How can a small protein grip a surface of strands and loops where hydrophobic side chains lie beside charged lysines and an aspartate? Covering nonpolar groups releases ordered water, but burying a charge without a partner is costly. This was the problem posed by epididymal secretory protein E1 from scallops (Pectinidae). Structures and outcomes here were computed, and experiments might tell a different story.

Target sequence: MAYTLVILSALLATSLANSIQFKDCGSAGAKVQSVDVGGCTTEPCHLVHGKNATMVVNFTASEDVTHPKNSLYGIIAGVPVKFPSNADCCTGKNLVCPIKSGTSSQYSIAIYVSPEYPKISVLVKLAVLDDNDKDFLCIVFPATITDS

Starting 69-residue minibinder: NDDFSPVENRVFKATYTTDDGDTEIKYYKIENFSLVPIPDGDNFDDDIVEVPWETLKFILFLMKQAAKQ

Here is the predicted structure of the unmutated complex.
């Protein structure tokens, strides 16, 4: 009885998260455990016009960071283009700051996908920079901007 | 690295499909947040990025938005 309930609870937790395949692009201060993209059931993930694209990066820290900064790029036809985003990772409940070595935590962001954005394929490159502007964590995954 | 050359080093081959299905092509660089046309007959070698015109406008738009941050 108890073992069955534990398995069911784990399955329910995973059904609420959309973990995706990603590449690590140089996470020098963390181990990235998983990346969840909201509403992504088929990869490459659809970034849907008129909706927020939500991302959650689960990680274990191996470094202290007092002022973690966001670095968000869209790689479009092989061209790295900086995406406008809030540079302060500590805004709201996006990240528990300061980051403490040896802890497991998560970084959450949401980016509005304007209907004016063209329907293109993009590689999403998301990094968190440490206090020396080095990659604390860095992930890359493919996505497509779509109507649906 | 898998080396996405910076936008400043790229030549953009911008394509536009006319209503008749014909393709028009213009070449640009991006300098100081502006599209700088490359005249006919200029010789440029590698590092060409072929994109639809709307995609090039979007790249420039994003660069301008990020610079305001």

At the start, the binder's F4 lay against the target's I75, G78 and P80, while binder residues V7, R10, F12 and V49 gathered around target V79. The binder's helix ran across target I76, V81, K82, F83, P84, Y117, P118 and I120. Each round mutated the best design so far, called the reference. Mutations always refer to the binder, and the residues they contact belong to the target.

## Round 1: F4L, R10Y

F4L and R10Y were evaluated together for their effect on binding, and the predicted call was favorable. In the binder's N-terminal loop, F4 had met I75, G78 and P80, whereas the smaller leucine met P80 and K125. R10 had touched V79 and hydrogen-bonded to the G78 backbone. Tyrosine gave up that bond but covered both V79 and P80, nonpolar residues that plausibly suit a ring better than a charge. Neither mutation could be credited alone, and both entered the reference.

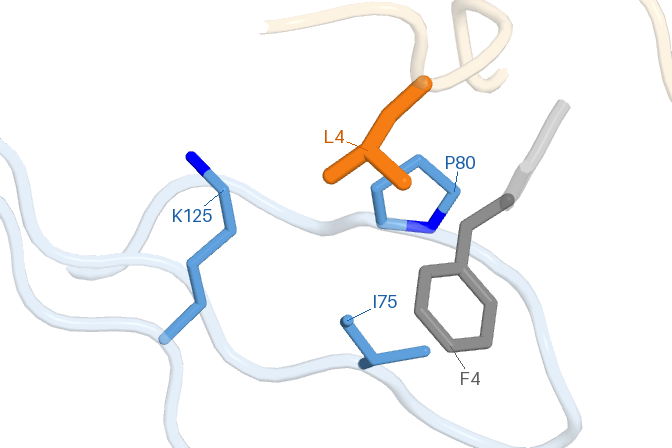
F4L near target I75, P80 and K125, with the old binder laid onto the new pose (old side chain gray, new orange, target residues blue). Here and below, any dashes link polar atoms that lie close in one sampled model; the text goes by what most predictions agree on, which may be fewer bonds.

## Round 2: D2N, V7L, F58M, A66E

The binder received D2N, V7L, F58M and A66E, and the predicted outcome was a steep decline. Helix residue F58 had rested against I76, Y117, P118 and I120. Methionine exchanged I76 for F83, and its flexible chain may have filled this site less well. L7 only grazed V79, where valine had sat firmly, and F12 and Q65 lost their contacts with V79 and P84. E66 still met K82, and position 2 stayed peripheral. The reference was kept.

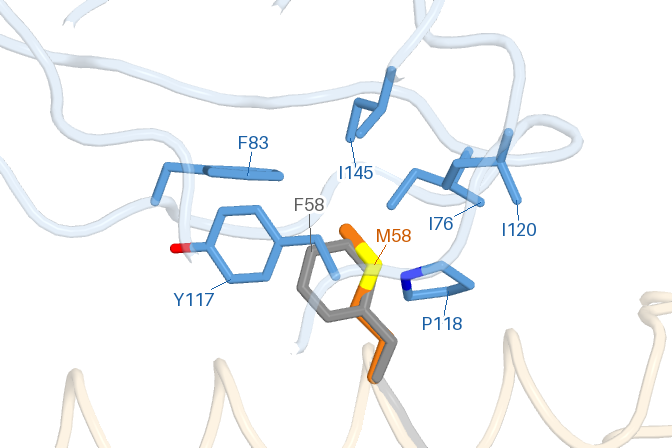
F58M among target I76, F83, Y117, P118 and I120.

## Round 3: Y10L, F58E, I59M, Q69L

With Y10L, F58E, I59M and Q69L, predicted engagement of the target waned sharply. No reliable bound structure emerged, so only the old contacts offered clues. Glutamate put a charge into the hydrophobic site of F58, a likely penalty. The variant also replaced the ring over V79 and P80, the isoleucine against I76 and V81, and a glutamine that hydrogen-bonded to the S85 backbone.

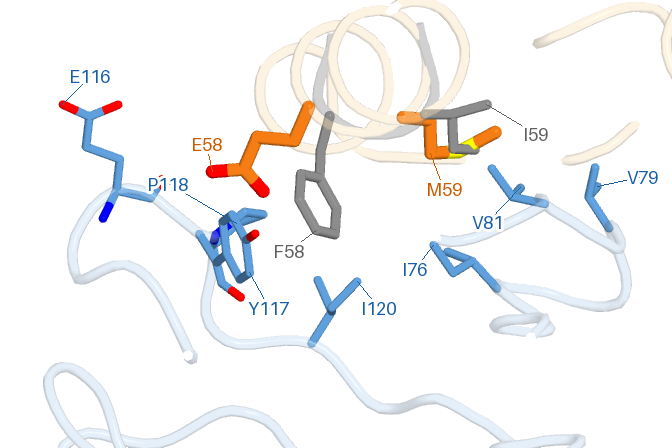
F58E and I59M, laid onto the earlier design's pose, near target I76, V81, Y117 and I120.

## Round 4: L62Q, Q69T

L62Q with Q69T was predicted to impair binding. L62, on the helix, had bridged V81 and F83, but glutamine kept only F83, consistent with a polar amide suiting this greasy patch poorly. The shorter T69 merely brushed P84 and S85, without the hydrogen bond. F58 gained contact with F83, yet the reference stayed ahead.

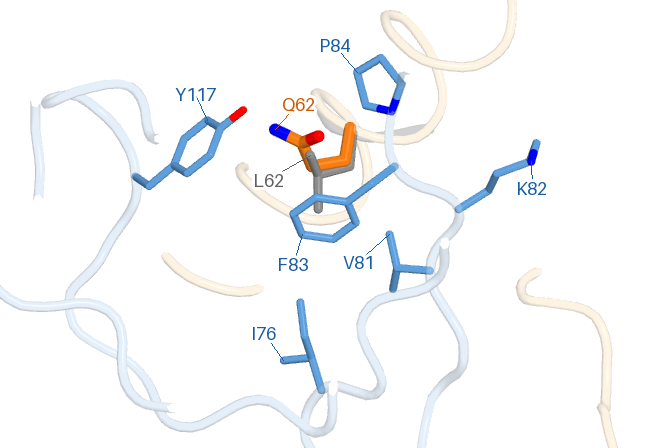
L62Q beside target V81, F83 and P84.

## Round 5: F61V, L62E, M63L, Q69H

F61V, L62E, M63L and Q69H were assessed together, and the predicted call was strongly unfavorable. The variant could not be placed reliably on the target. F61 and M63 had only skimmed Y117 and V81, so suspicion fell more on the charge introduced between V81 and F83, or on replacing the hydrogen-bonding Q69.

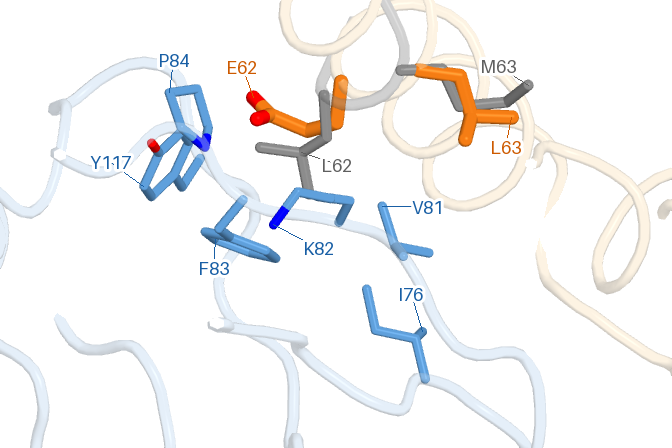
L62E and M63L near target I76, V81 and F83.

## Round 6: D2Y, S5I, Y10V, F58W

Next came D2Y, S5I, Y10V and F58W, with a large predicted decline in binding. The binding geometry was left uncertain. D2 and S5 had been marginal, but valine probably could not span V79 and P80 as Y10 had, and tryptophan may have been too bulky between I76 and I120.

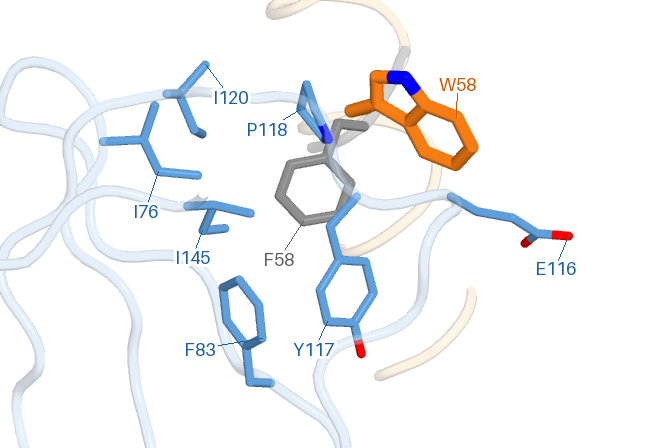
F58W with target I76, Y117, P118 and I120.

## Round 7: F58I, A66K

Modelled engagement by the F58I, A66K variant fell steeply, leaving no dependable pose. Isoleucine kept position 58 hydrophobic but replaced a flat ring with a shorter, branched group. Lysine brought a positive charge to where A66 had touched K82. Poor fit, repulsion or both could have been responsible.

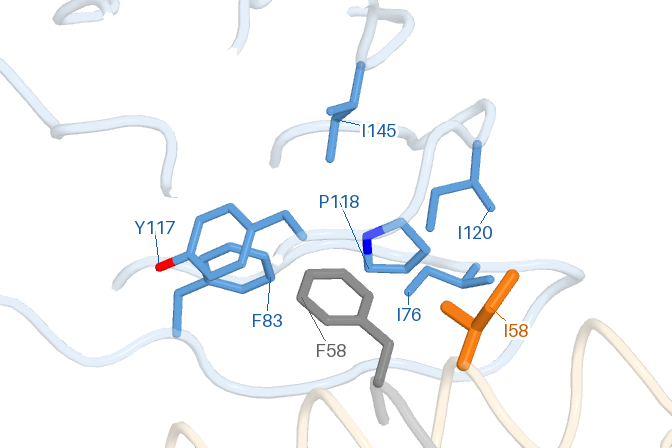
F58I with target I76, F83, Y117 and I120.

## Round 8: N1L, S5L, F58Q, L62K

For N1L, S5L, F58Q and L62K, the forecast was severe impairment, and no credible complex formed. N1 and S5 had made only glancing contact with D135 and P80. The likelier cause lay in the helix, where two hydrophobic residues facing the I76, V81 and F83 surface became polar or charged.

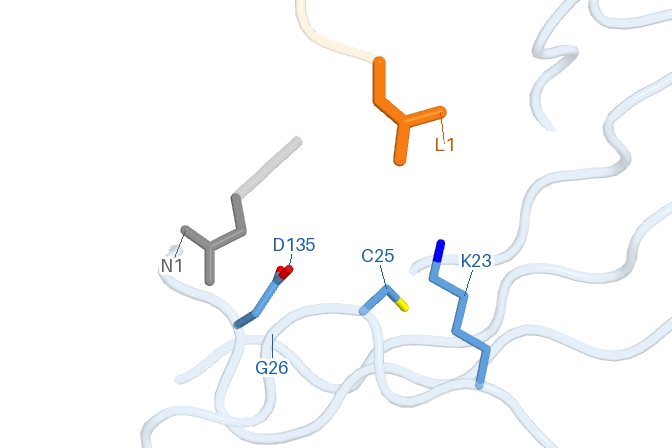
N1L, laid onto the earlier design's pose, near target K23, C25 and D135.

## Round 9: D2R, F61M

D2R and F61M were evaluated, and the predicted call was neutral. D2 had hovered near Y73, K125 and D135. Arginine formed a salt bridge with D135, hydrogen-bonded to S71 and lay against L129. M61 met Y117 more fully than phenylalanine had, while V7 lost V79. That loss, or the cost of stripping water from charged groups, may have offset the gains. Neither mutation was retained.

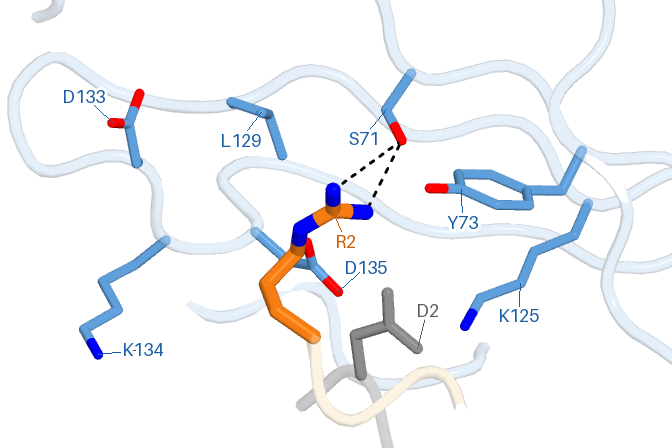
D2R with target S71, L129 and D135.

## Round 10: L4I, V7L, V49P, E54L

The binder was given L4I, V7L, V49P and E54L, and predicted binding dropped heavily. No trustworthy pose remained. L4 had lain against P80 and K125, V7 against V79, and V49 against A77 and V79, while E54 had just reached P118. Proline lacks a backbone amide hydrogen and may have disturbed the strand carrying position 49, although the reshaped loop residues could also have mattered.

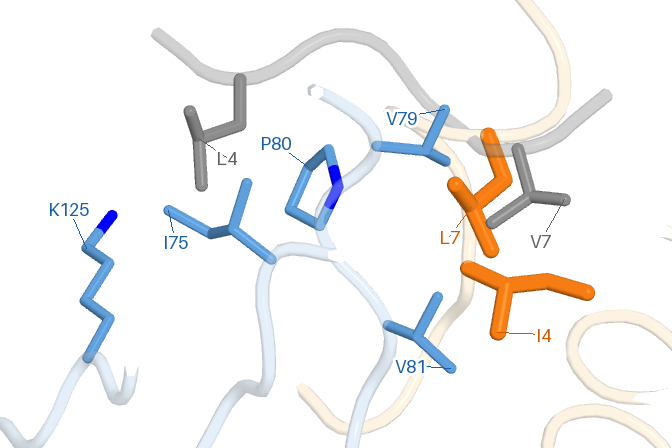
V7L and L4I near target V79, P80 and K125.

## Round 11: V49E, A66M

Under V49E and A66M, computed engagement weakened greatly, and the binder found no well-defined position. Glutamate placed a charge where valine had met the nonpolar A77 and V79. Methionine demanded more room than alanine beside K82. Either could explain the result.

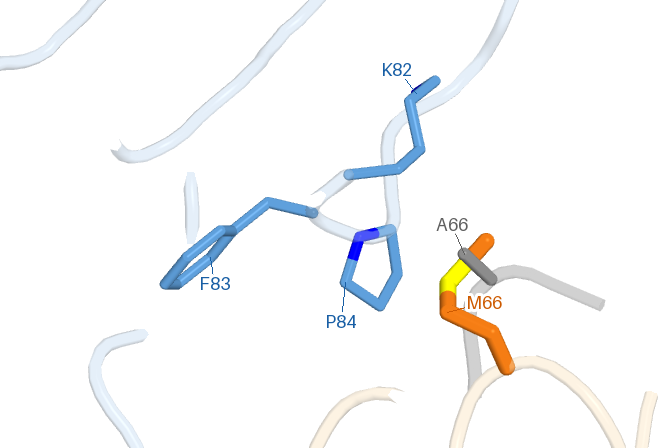
A66M near target K82, F83 and P84.

## Round 12: E24R, D45P, W53L, L62I

E24R, D45P, W53L and L62I were predicted to improve binding. Isoleucine kept leucine's contacts with V81 and F83 and added Y117, suggesting that its branching suited this hydrophobic patch. F58 gained F83, while V49 lost A77. Positions 24 (strand), 45 (loop) and 53 (helix) had no persistent target contact before or after, but might have acted through the binder's fold, so L62I could not take sole credit. All four entered the reference.

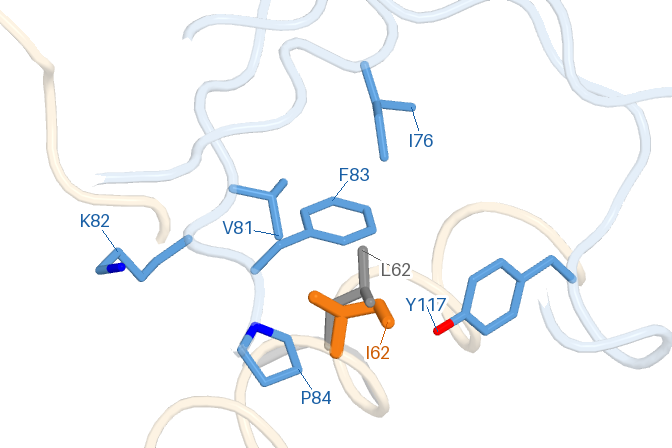
L62I with target V81, F83 and Y117.

## Round 13: D2Y, S5V, V49I, F58Y

D2Y, S5V, V49I and F58Y were tested, and the predicted call was decidedly unfavorable. The binder shifted on the target. F58 had contacted I76, F83, Y117, P118 and I120, but tyrosine retained only P118, perhaps because its hydroxyl was poorly accommodated. Y2, replacing a peripheral aspartate, reached I75, L123, K125 and V140 and may itself have driven the shift. V5 and I49 kept their predecessors' partners. I59 gained V79 and F61 gained E116, while V7 lost V79. The reference stood.

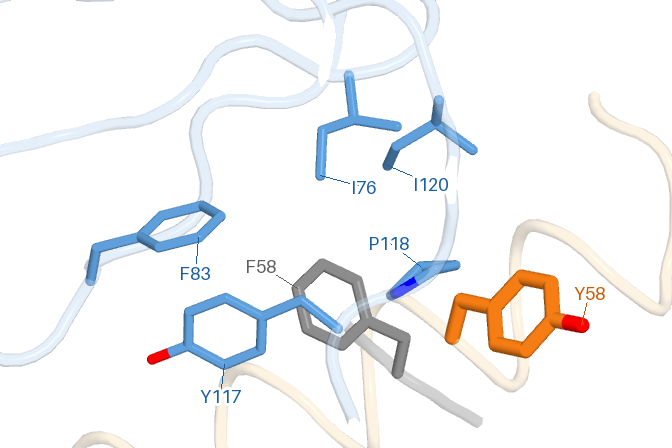
F58Y with target I76, F83, Y117, P118 and I120.

## Round 14: N1Y, F12L, E54S, F58Y

The changes were N1Y, F12L, E54S and F58Y, and the modelled outcome was a large decline, with no convincing complex. N1 had been marginal, but F12 had contacted V79 and E54 had rested on P118. Shortening these two may have removed useful packing, while position 58 again carried a hydroxyl into hydrophobic surroundings.

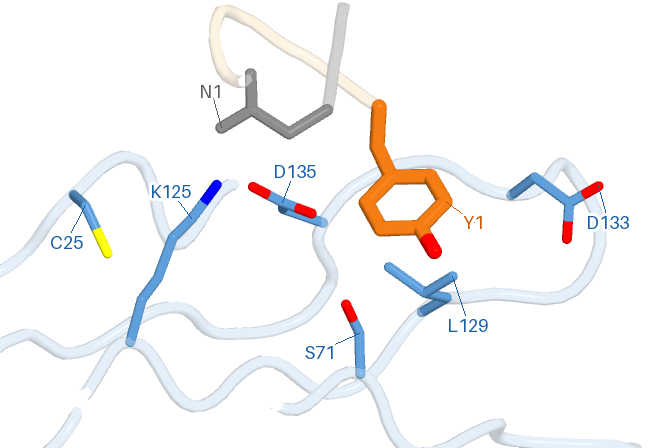
N1Y near target K125, L129, D133 and D135.

## Round 15: V7I, A66P

Predicted engagement by the V7I, A66P variant faded substantially. Despite being larger than valine, I7 made only faint contact with V79. A66 had touched K82 and P84, whereas proline scarcely reached P84, probably because it distorted the end of the helix.

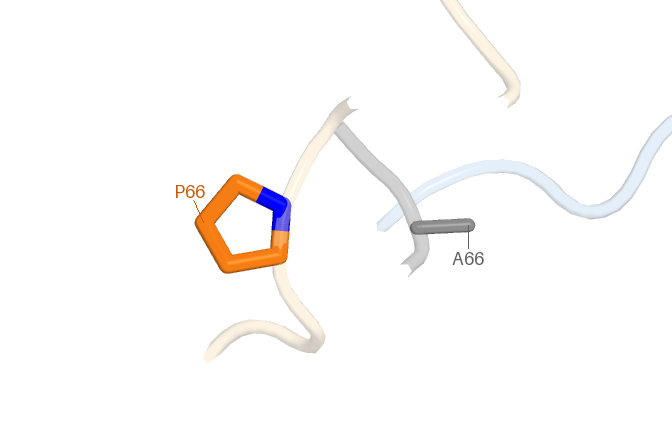
A66P, with the old binder laid onto the new pose and no target residue close enough to be drawn.

## Round 16: L4M, V49I, E54D, A66R

L4M, V49I, E54D and A66R carried a prediction of major impairment. The bound arrangement was unresolved. L4 had by now been fitting against Y73, P80 and K125, V49 against V79, and E54 against P118. Their replacements were conservative, making the long, positive arginine near K82 the most obvious suspect, though an unproven one.

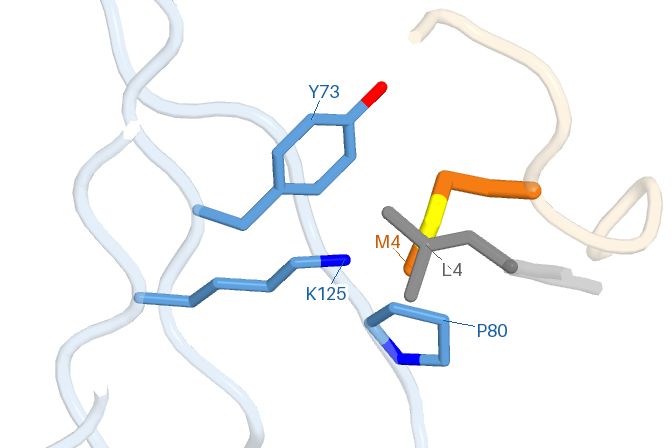
L4M with target Y73, P80 and K125.

## Round 17: F12Y, G41K

F12Y and G41K were evaluated, and the predicted call was unfavorable. On the first strand, F12 had leaned against V79, but tyrosine hardly touched it, suggesting that the hydroxyl hindered close approach. Loop position 41 had no lasting target contact as either residue. The reference was unchanged.

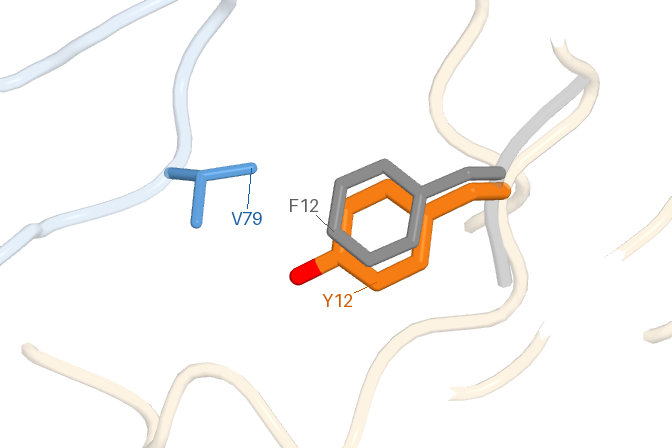
F12Y beside target V79.

## Round 18: P6K, F12Y

The binder received P6K and F12Y, and the predicted outcome was a pronounced decline. Y12 again loosened the contact with V79, and Y10 also lost P80. Position 6 made no stable target contact before or after, but removing proline may have relaxed the loop carrying L4, V7 and Y10.

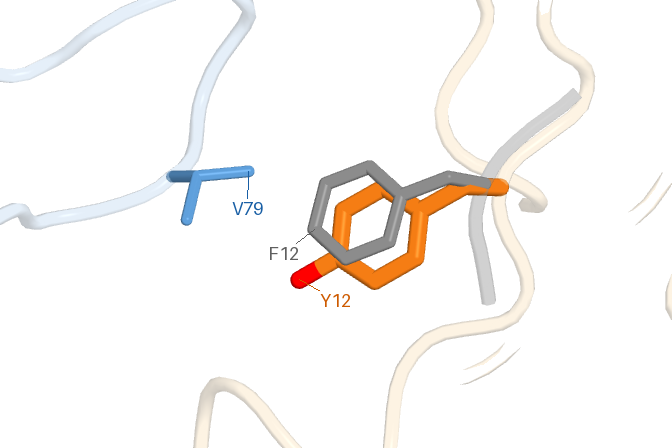
F12Y and the neighbouring target residue V79.

## What the predictions favor

The best design came from round 12 and carried F4L, R10Y, E24R, D45P, W53L and L62I. Its interface was modelled with confidence, and its predicted binding was far better than that of the starting design.

Final sequence: NDDLSPVENYVFKATYTTDDGDTRIKYYKIENFSLVPIPDGDNFPDDIVEVPLETLKFILFIMKQAAKQ

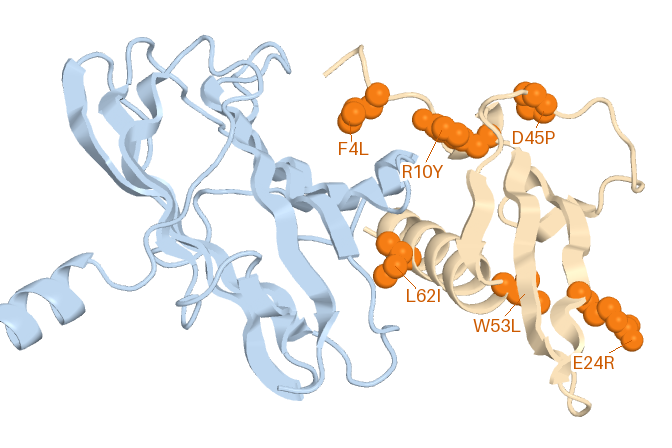
The final complex, with the target pale blue, the binder pale orange and side chains that differ from the start as orange spheres.

The predictions favored closely fitted hydrophobic contact in two regions, although mutations always came in groups and individual preferences remain inferences. Around target V79 and P80, the binder did best with leucine at 4, tyrosine at 10, compact valines at 7 and 49, and phenylalanine at 12. Along the helix, the predictions favored phenylalanine at 58 and isoleucines at 59 and 62, covering target I76, V81, F83, Y117, P118 and I120. Binder E54 met target P118, Q65 and Q69 bordered P84, and a small alanine at 66 suited K82 and P84.

Every variant that replaced binder F58 or A66 was predicted to bind far more weakly. The predictions also argued against polar or charged groups at 62, a hydroxyl at 12, larger side chains at 7 and 49, and proline in the contacting strand or helix. A peripheral salt bridge came with no net predicted gain, so the priority was to preserve the nonpolar fit.